The chemical problem on this bacterial DUF1801 domain-containing protein is a mixed surface, built largely from loops, where aromatic rings sit among charged side chains and exposed backbone. A binder has to cover the greasy parts without stranding the polar ones. Here a 63-residue helical minibinder attempts that. All structures and outcomes are computed, and none has been tested at the bench.

Target: MTRAKGPVTVPVDTNVDDFLATVPDARRRADAQRLRVVLAEVSGEPPVMWGPNIVGFGSHRGPTGDFFLVGFSPRKQNLVLYLAGGYAERHAETLARLGPHRTAKACLYLTRLDAVDEGVLRELVDASVRERRGTDRA

Starting binder: WRRFRELSFEERRRLLIELMELMPELRDYKDEPEKRAAAEAKIREYGMTVEEAEDFIEDFLSQ

Predicted structure:
Amino acid sequence: MTRAKGPVTVPVDTNVDDFLATVPDARRRADAQRLRVVLAEVSGEPPVMWGPNIVGFGSHRGPTGDFFLVGFSPRKQNLVLYLAGGYAERHAETLARLGPHRTAKACLYLTRLDAVDEGVLRELVDASVRERRGTDRA
Amino acid sequence: WRRFRELSFEERRRLLIELMELMPELRDYKDEPEKRAAAEAKIREYGMTVEEAEDFIEDFLSQ
């Protein structure tokens, strides 16, 4: 009990490296390690565990509470990115240059990071970071 | 939606994270109907359809 981490709904002090090492597929594990670097560089924020499987970067103060600016989660079939809401419509031209992906309202799905243009991915992440910070003006 | 307004900020953040954990499971289990149905059932325990959960996450990340 004395060593338990806090609830999954707040930033936790779990080592992100230890979490990423648990990803069983070697390719997805390597892609997840690369995503950690990319999102940290673009956001200028360190990676932090926000849920059991979610790595978030930075902190945004919104009307409903604090949350990360951008994040990702390595999953069984995909790498999942959490970007600013509405990203798919706002950045449709940029997404068309990315390479294989699937958009959804809640997140962006990639199967393999080496199949996408990393520079384009950085553009998308940068746009989301700026959009999230833009609403954090208070 | 009235139930969401009754939640504290911490409870809302917890719900958001839980939904963000569940959404990718639906995609992971698209070819495994029993596992997909279990993930959908967890979302319904919050009183939401899958579409409502997607809207909730999108709206939250738009703030």

Each trial is compared with the reference, meaning the best design so far, initially the starting binder.

## Trial 1: I17M/E51S

Binder I17 rests on target W50 and F67, while E51 only grazes target K105. In this variant, predicted recognition of the target is poorer than in the reference. M17 keeps both aromatic partners and S51 has no lasting contact, so the contacts leave the decline unexplained.

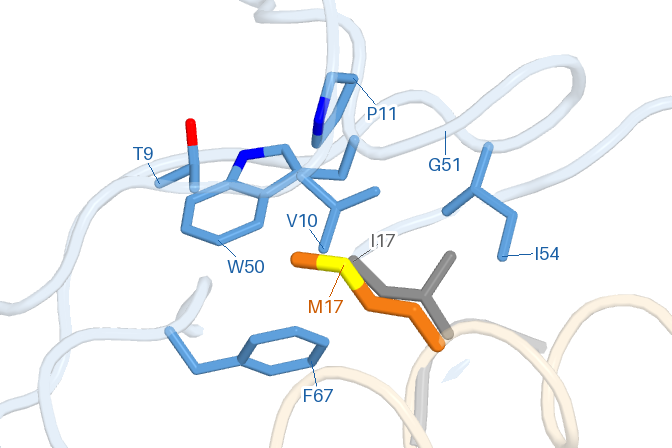
I17M near target W50 and F67, with the old side chain gray, the new one orange and target residues blue. Each close-up shows one of several predicted models, with close polar atoms joined by dashes; the discussion ignores those that don't recur across predictions.

## Trial 2: R13Y/E21V

Binder R13 lies against target F67 and hydrogen-bonds to the D66 backbone. E21 contacts target P52, N53 and I54, hydrogen-bonds to N53 and forms a salt bridge with R75. All told, the variant is predicted to bind far more weakly. The D66 and N53 bonds and the salt bridge vanish, a likely cost of removing both charged groups.

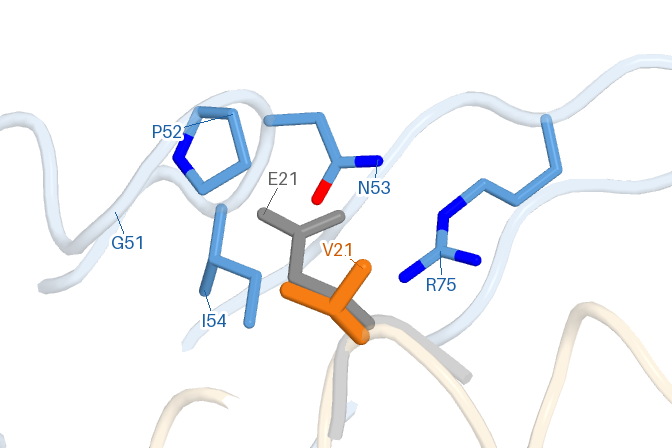
E21V beside target P52, N53 and R75.

## Trial 3: F9L/D28G

Binder F9 leans on target T64, and D28 touches target K76 and bonds to the Q77 backbone. With these substitutions, predicted affinity falls. L9 still reaches T64, but G28 only brushes the loop, suggesting that a side chain is useful there.

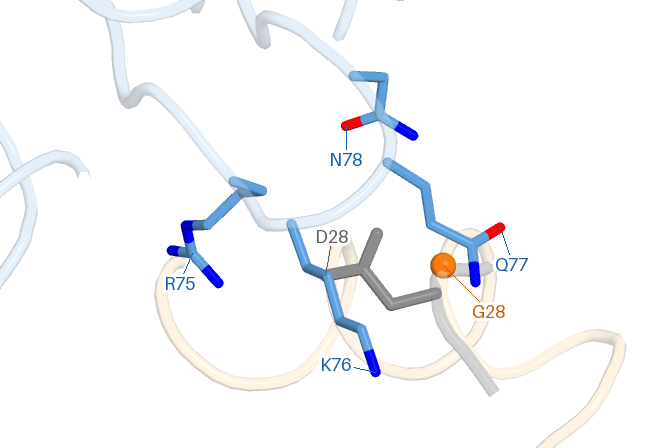
D28G beside target K76, Q77 and N78.

## Trial 4: F9H/E54Y

Binder F9 and E54 contact target T64 and K105, respectively. Applied to the reference, the pair is predicted to disfavor binding. Yet H9 gains a hydrogen bond to the target's P63 backbone, and Y54 one to Y109. These may not repay the cost of taking polar groups out of water.

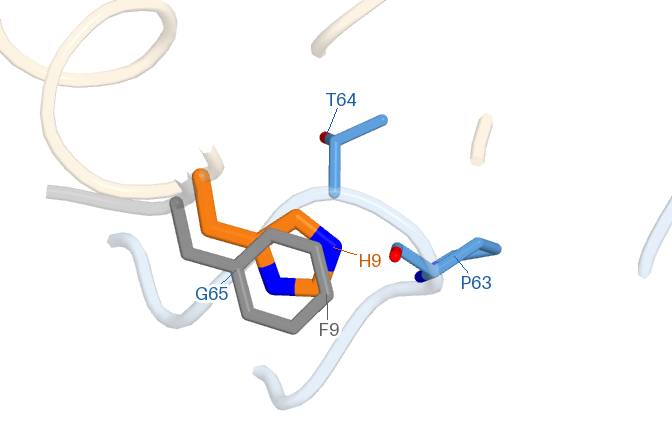
F9H beside target P63, T64 and G65.

## Trial 5: M20V/E21D

Binder M20 nestles against target F67, F68 and Y82, next to E21 with its N53 and R75 partners. Modelled recognition is poorer than in the reference. D21 keeps the salt bridge but loses P52 and I54, while V20 trades F68 for I54. Valine may be too short for this aromatic cluster.

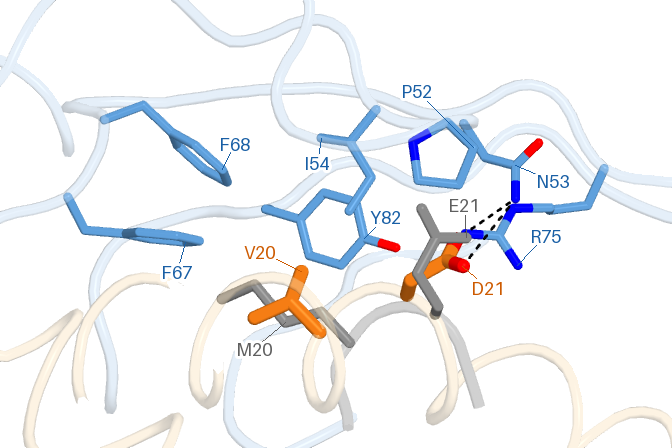
M20V/E21D among target N53, F67, F68, R75 and Y82.

## Trial 6: E21D/Q63P

Alongside the change at E21, the R75 partner, this replaces binder Q63, which touches target P63 and bonds through its backbone to H60 and T135. The variant is expected to bind more weakly. D21 retains only R75, and P63 of the binder shifts to target A84, R90 and E131. Losing the tail's hydrogen bonds may contribute.

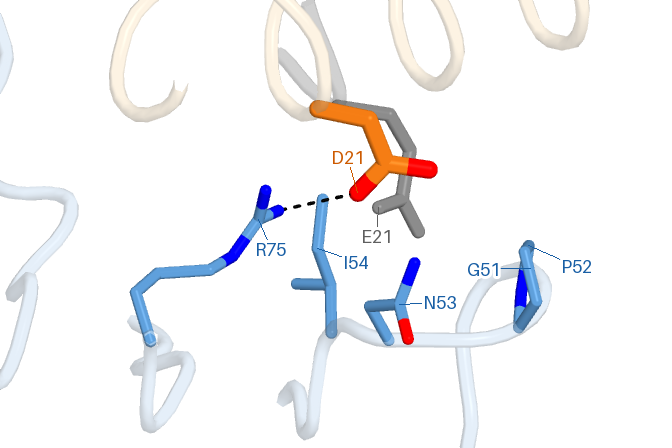
E21D near target N53 and R75.

## Trial 7: E21R/R27K

Binder E21 pairs with target R75, and R27 lies against target Y109 and the like-charged R102. Predicted affinity drops sharply. The binder has no reliable placement, so contacts cannot be read, but repulsion between R21 and R75 is plausible.

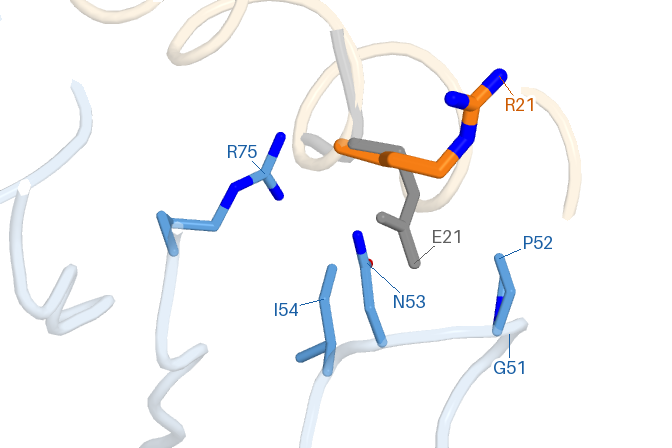
E21R near target N53 and R75.

## Trial 8: R14E/E21R

The same charge reversal opposite target R75 now accompanies a substitution at binder R14, which has no stable contact. The pair is predicted to disfavor binding strongly. R21 loses the salt bridge and N53 bonds, and E14 stays unengaged, which points toward position 21.

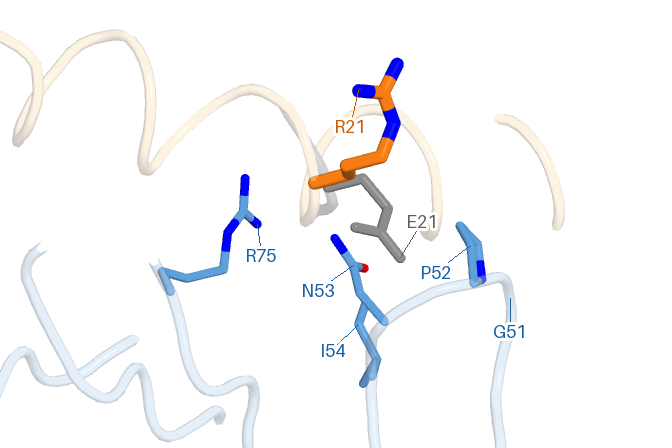
E21R beside target P52 and R75.

## Trial 9: R14H/E58L

Binder R14 is free of the target, whereas E58 touches target G85 and K105, close to the acidic E89. Computed recognition is poorer than in the reference. L58 removes the like-charge pairing, but binder F60 loses target F67 and S62 loses its G85 bond. Perhaps glutamate better suits a spot beside a lysine.

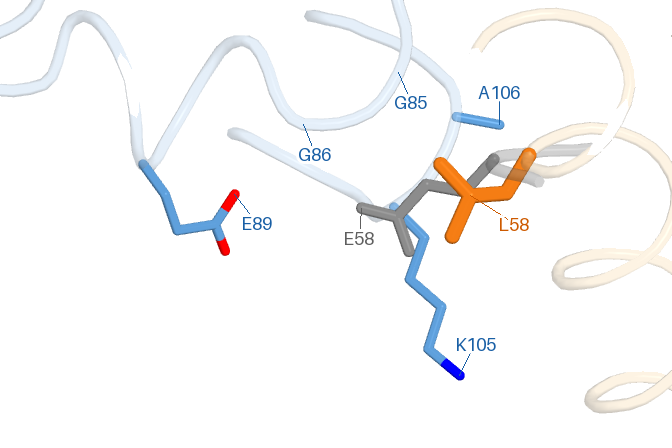
E58L near target G85, E89 and K105.

## Trial 10: M20K/E21V

Binder M20 sits among the target's aromatic rings, with E21 holding target N53 and R75. All told, predicted binding is much weaker. No dependable binding mode emerges. Putting a charge into a greasy patch while deleting the neighboring salt bridge could account for that.

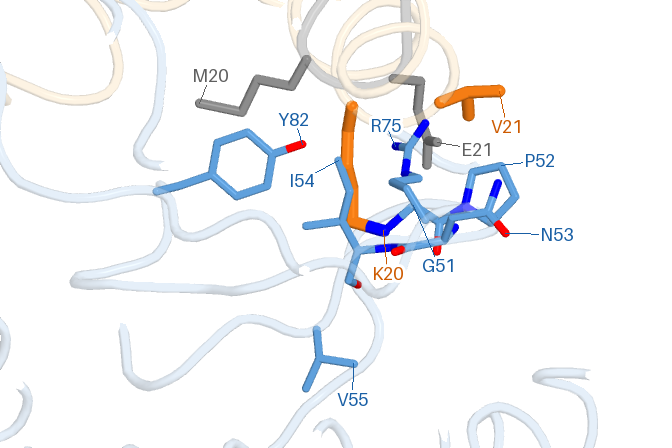
M20K/E21V laid onto the earlier design's pose, near target N53, R75 and Y82.

## Trial 11: L16A/R27F

Binder L16 touches target F67, and R27 touches target R102 and Y109. Predicted affinity holds roughly steady, and the reference stays. A16 lets go of F67, while F27 keeps both partners and adds N78. Either both positions are tolerant or the effects cancel.

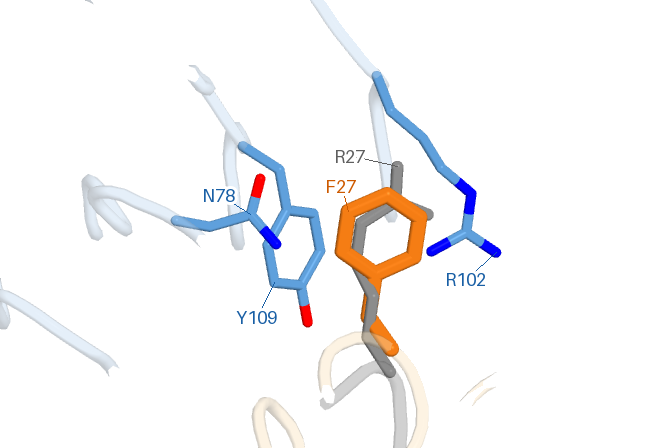
R27F among target N78, R102 and Y109.

## Trial 12: I17L/E25I

Binder I17 covers target W50 and F67, and E25 scarcely reaches target R75. The pair is about binding-neutral in the prediction and is not kept. L17 meets the same rings and I25 remains peripheral, so leucine seems a fair substitute at 17.

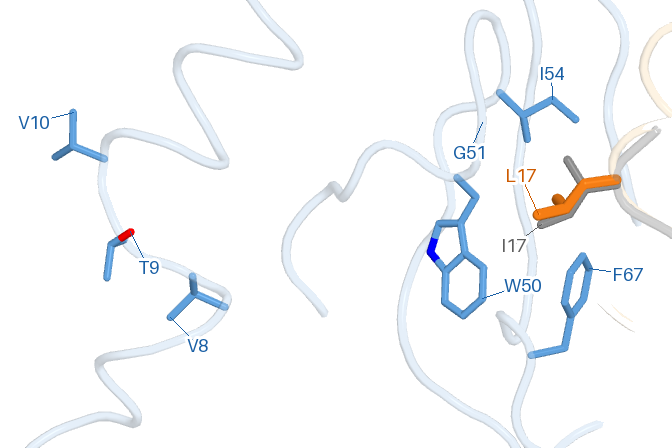
I17L beside target W50 and F67.

## Trial 13: F9N/P24W

Binder F9 contacts target T64, and P24 fits against target R75 and V80. Predicted recognition is far poorer than in the reference. The complex is too uncertain to yield contacts, though tryptophan may simply be too big for the space proline occupies.

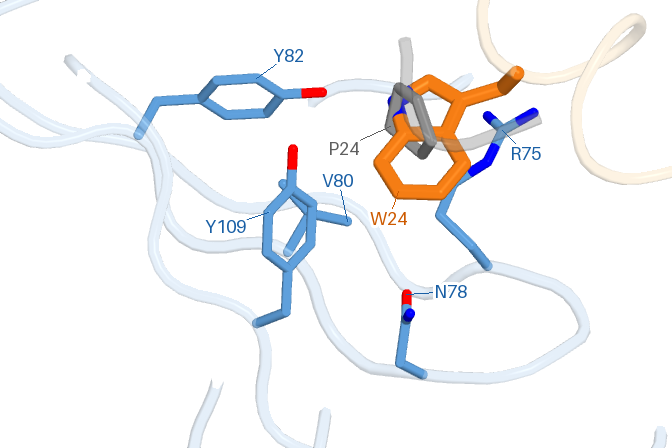
P24W near target R75, V80 and Y82.

## Trial 14: E54L/L61H

Binder E54 touches target K105. L61 lies on target F67 and bonds through its backbone to G85 and R132. The variant is expected to bind far more weakly, with no trustworthy placement. A polar imidazole may suit the F67 surface poorly, although E54L could share the blame.

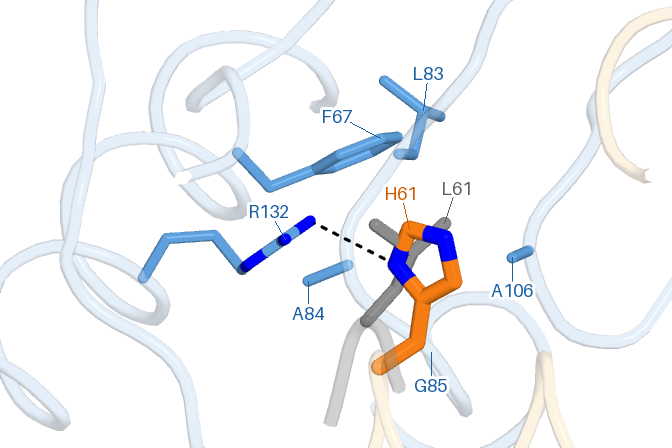
L61H near target F67, G85 and R132.

## Trial 15: E21D/L61M

This pairs substitutions at binder E21, opposite target R75, and L61, on target F67. Predicted affinity rises, and the variant becomes the reference. D21 keeps the salt bridge and an N53 bond. M61 retains F67 and the G85 bond while also nestling against F68, A84 and R132. Methionine's flexible reach is the likelier cause, since E21D appears in two variants predicted to be weaker, but neither substitution is tested alone.

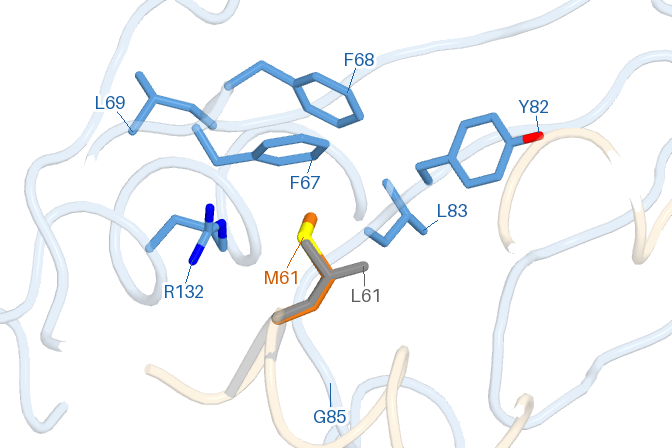
L61M among target F67, F68, G85 and R132.

## Trial 16: L16F/I17F

Binder L16 and I17 share target F67, with I17 also on W50. Applied to the new reference, the pair is predicted to disfavor binding strongly. F16 stays on F67, but F17 swaps it for F68, and binder M20 loses it too. Two adjacent rings probably crowd the patch.

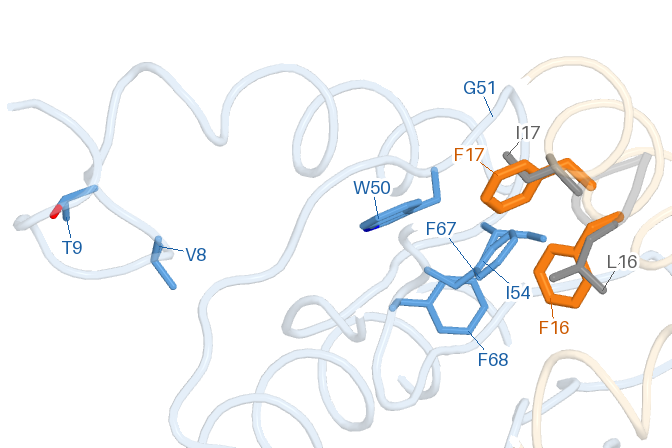
L16F/I17F near target W50, F67 and F68.

## Trial 17: L16N/Q63L

Binder L16 touches target F67, while Q63 contacts target P63 and bonds to H60. Modelled recognition is poorer than in the reference. N16 still meets F67, but L63 moves to target R90 and E131. The displaced tail, also seen with proline, or a polar amide against a ring may be responsible.

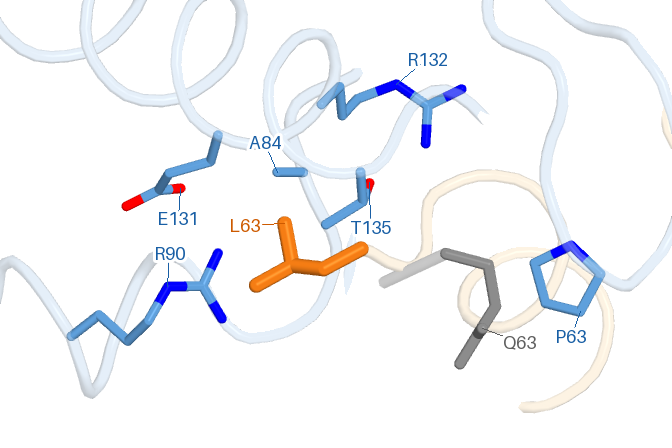
Q63L near target P63, R90 and E131.

## Trial 18: R13G/M20F

Binder R13 engages target D66 and F67, and M20 contacts target F67, F68 and Y82. All told, predicted binding is far weaker. F20 adds I54 and C107, but G13 loses the D66 bond and nearly all contact. Glycine may also loosen the helix, or the new ring may fit too tightly.

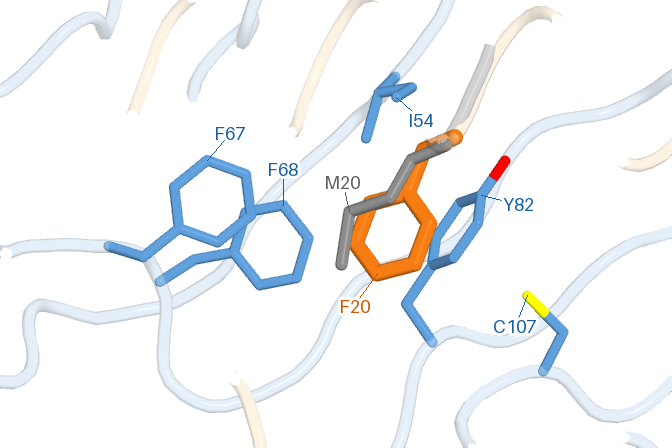
M20F among target I54, F67, F68, Y82 and C107.

## Trial 19: F9E/P24A

Binder F9 rests on target T64, and P24 on target R75 and V80. With these substitutions, predicted affinity rises, and both are kept. E9 touches G65 and A24 retains R75, while binder D28 gains a salt bridge to R75 and R27 a hydrogen bond to N78. Alanine may let the helix settle differently, but its effect cannot be separated from that of F9E.

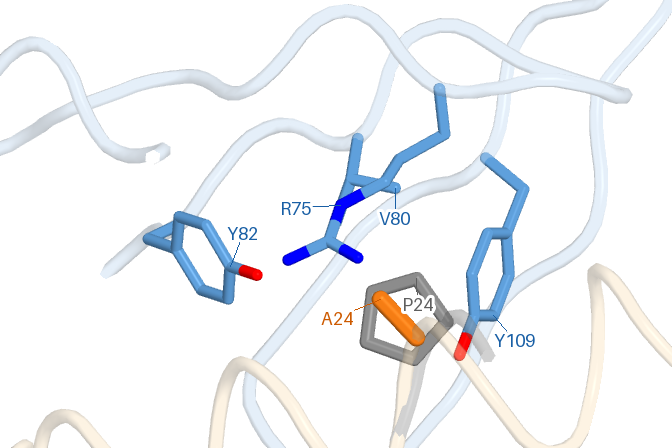
P24A near target R75, V80 and Y82.

## What the target wants

The best design overall carries F9E/E21D/P24A/L61M and is predicted to bind better than the start, with a confidently modelled interface.

Final binder: WRRFRELSEEERRRLLIELMDLMAELRDYKDEPEKRAAAEAKIREYGMTVEEAEDFIEDFMSQ

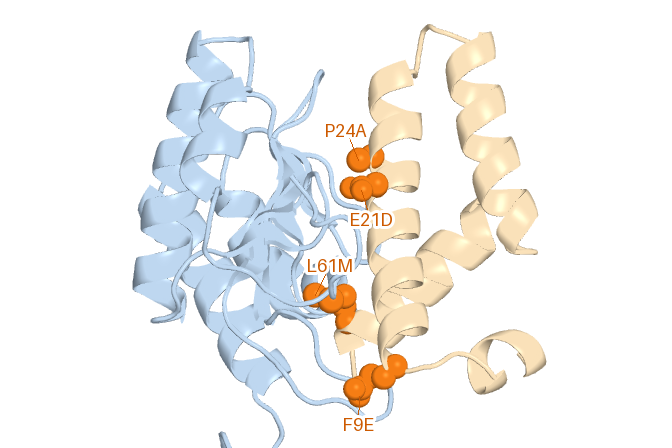
The final complex, target pale blue and binder pale orange, with side chains that differ from the start as orange spheres.

Since substitutions come in pairs, preferences at single positions are inferences. The predictions favor a nonpolar, nonaromatic core over target W50, F67, F68 and Y82, with isoleucine or leucine at binder position 17 and methionine at 20 and 61. Beside it, they favor an acid at 21 to meet target R75, a small residue at 24 and aspartate at 28. Arginine at 13 against target F67, glutamate at 58 by K105 and glutamine at 63 by H60 are best retained, while 9 need not be aromatic.

The predictions argue against a basic or nonpolar residue at 21, a bulky one at 24, lysine at 20, histidine at 61, and paired phenylalanines at 16 and 17.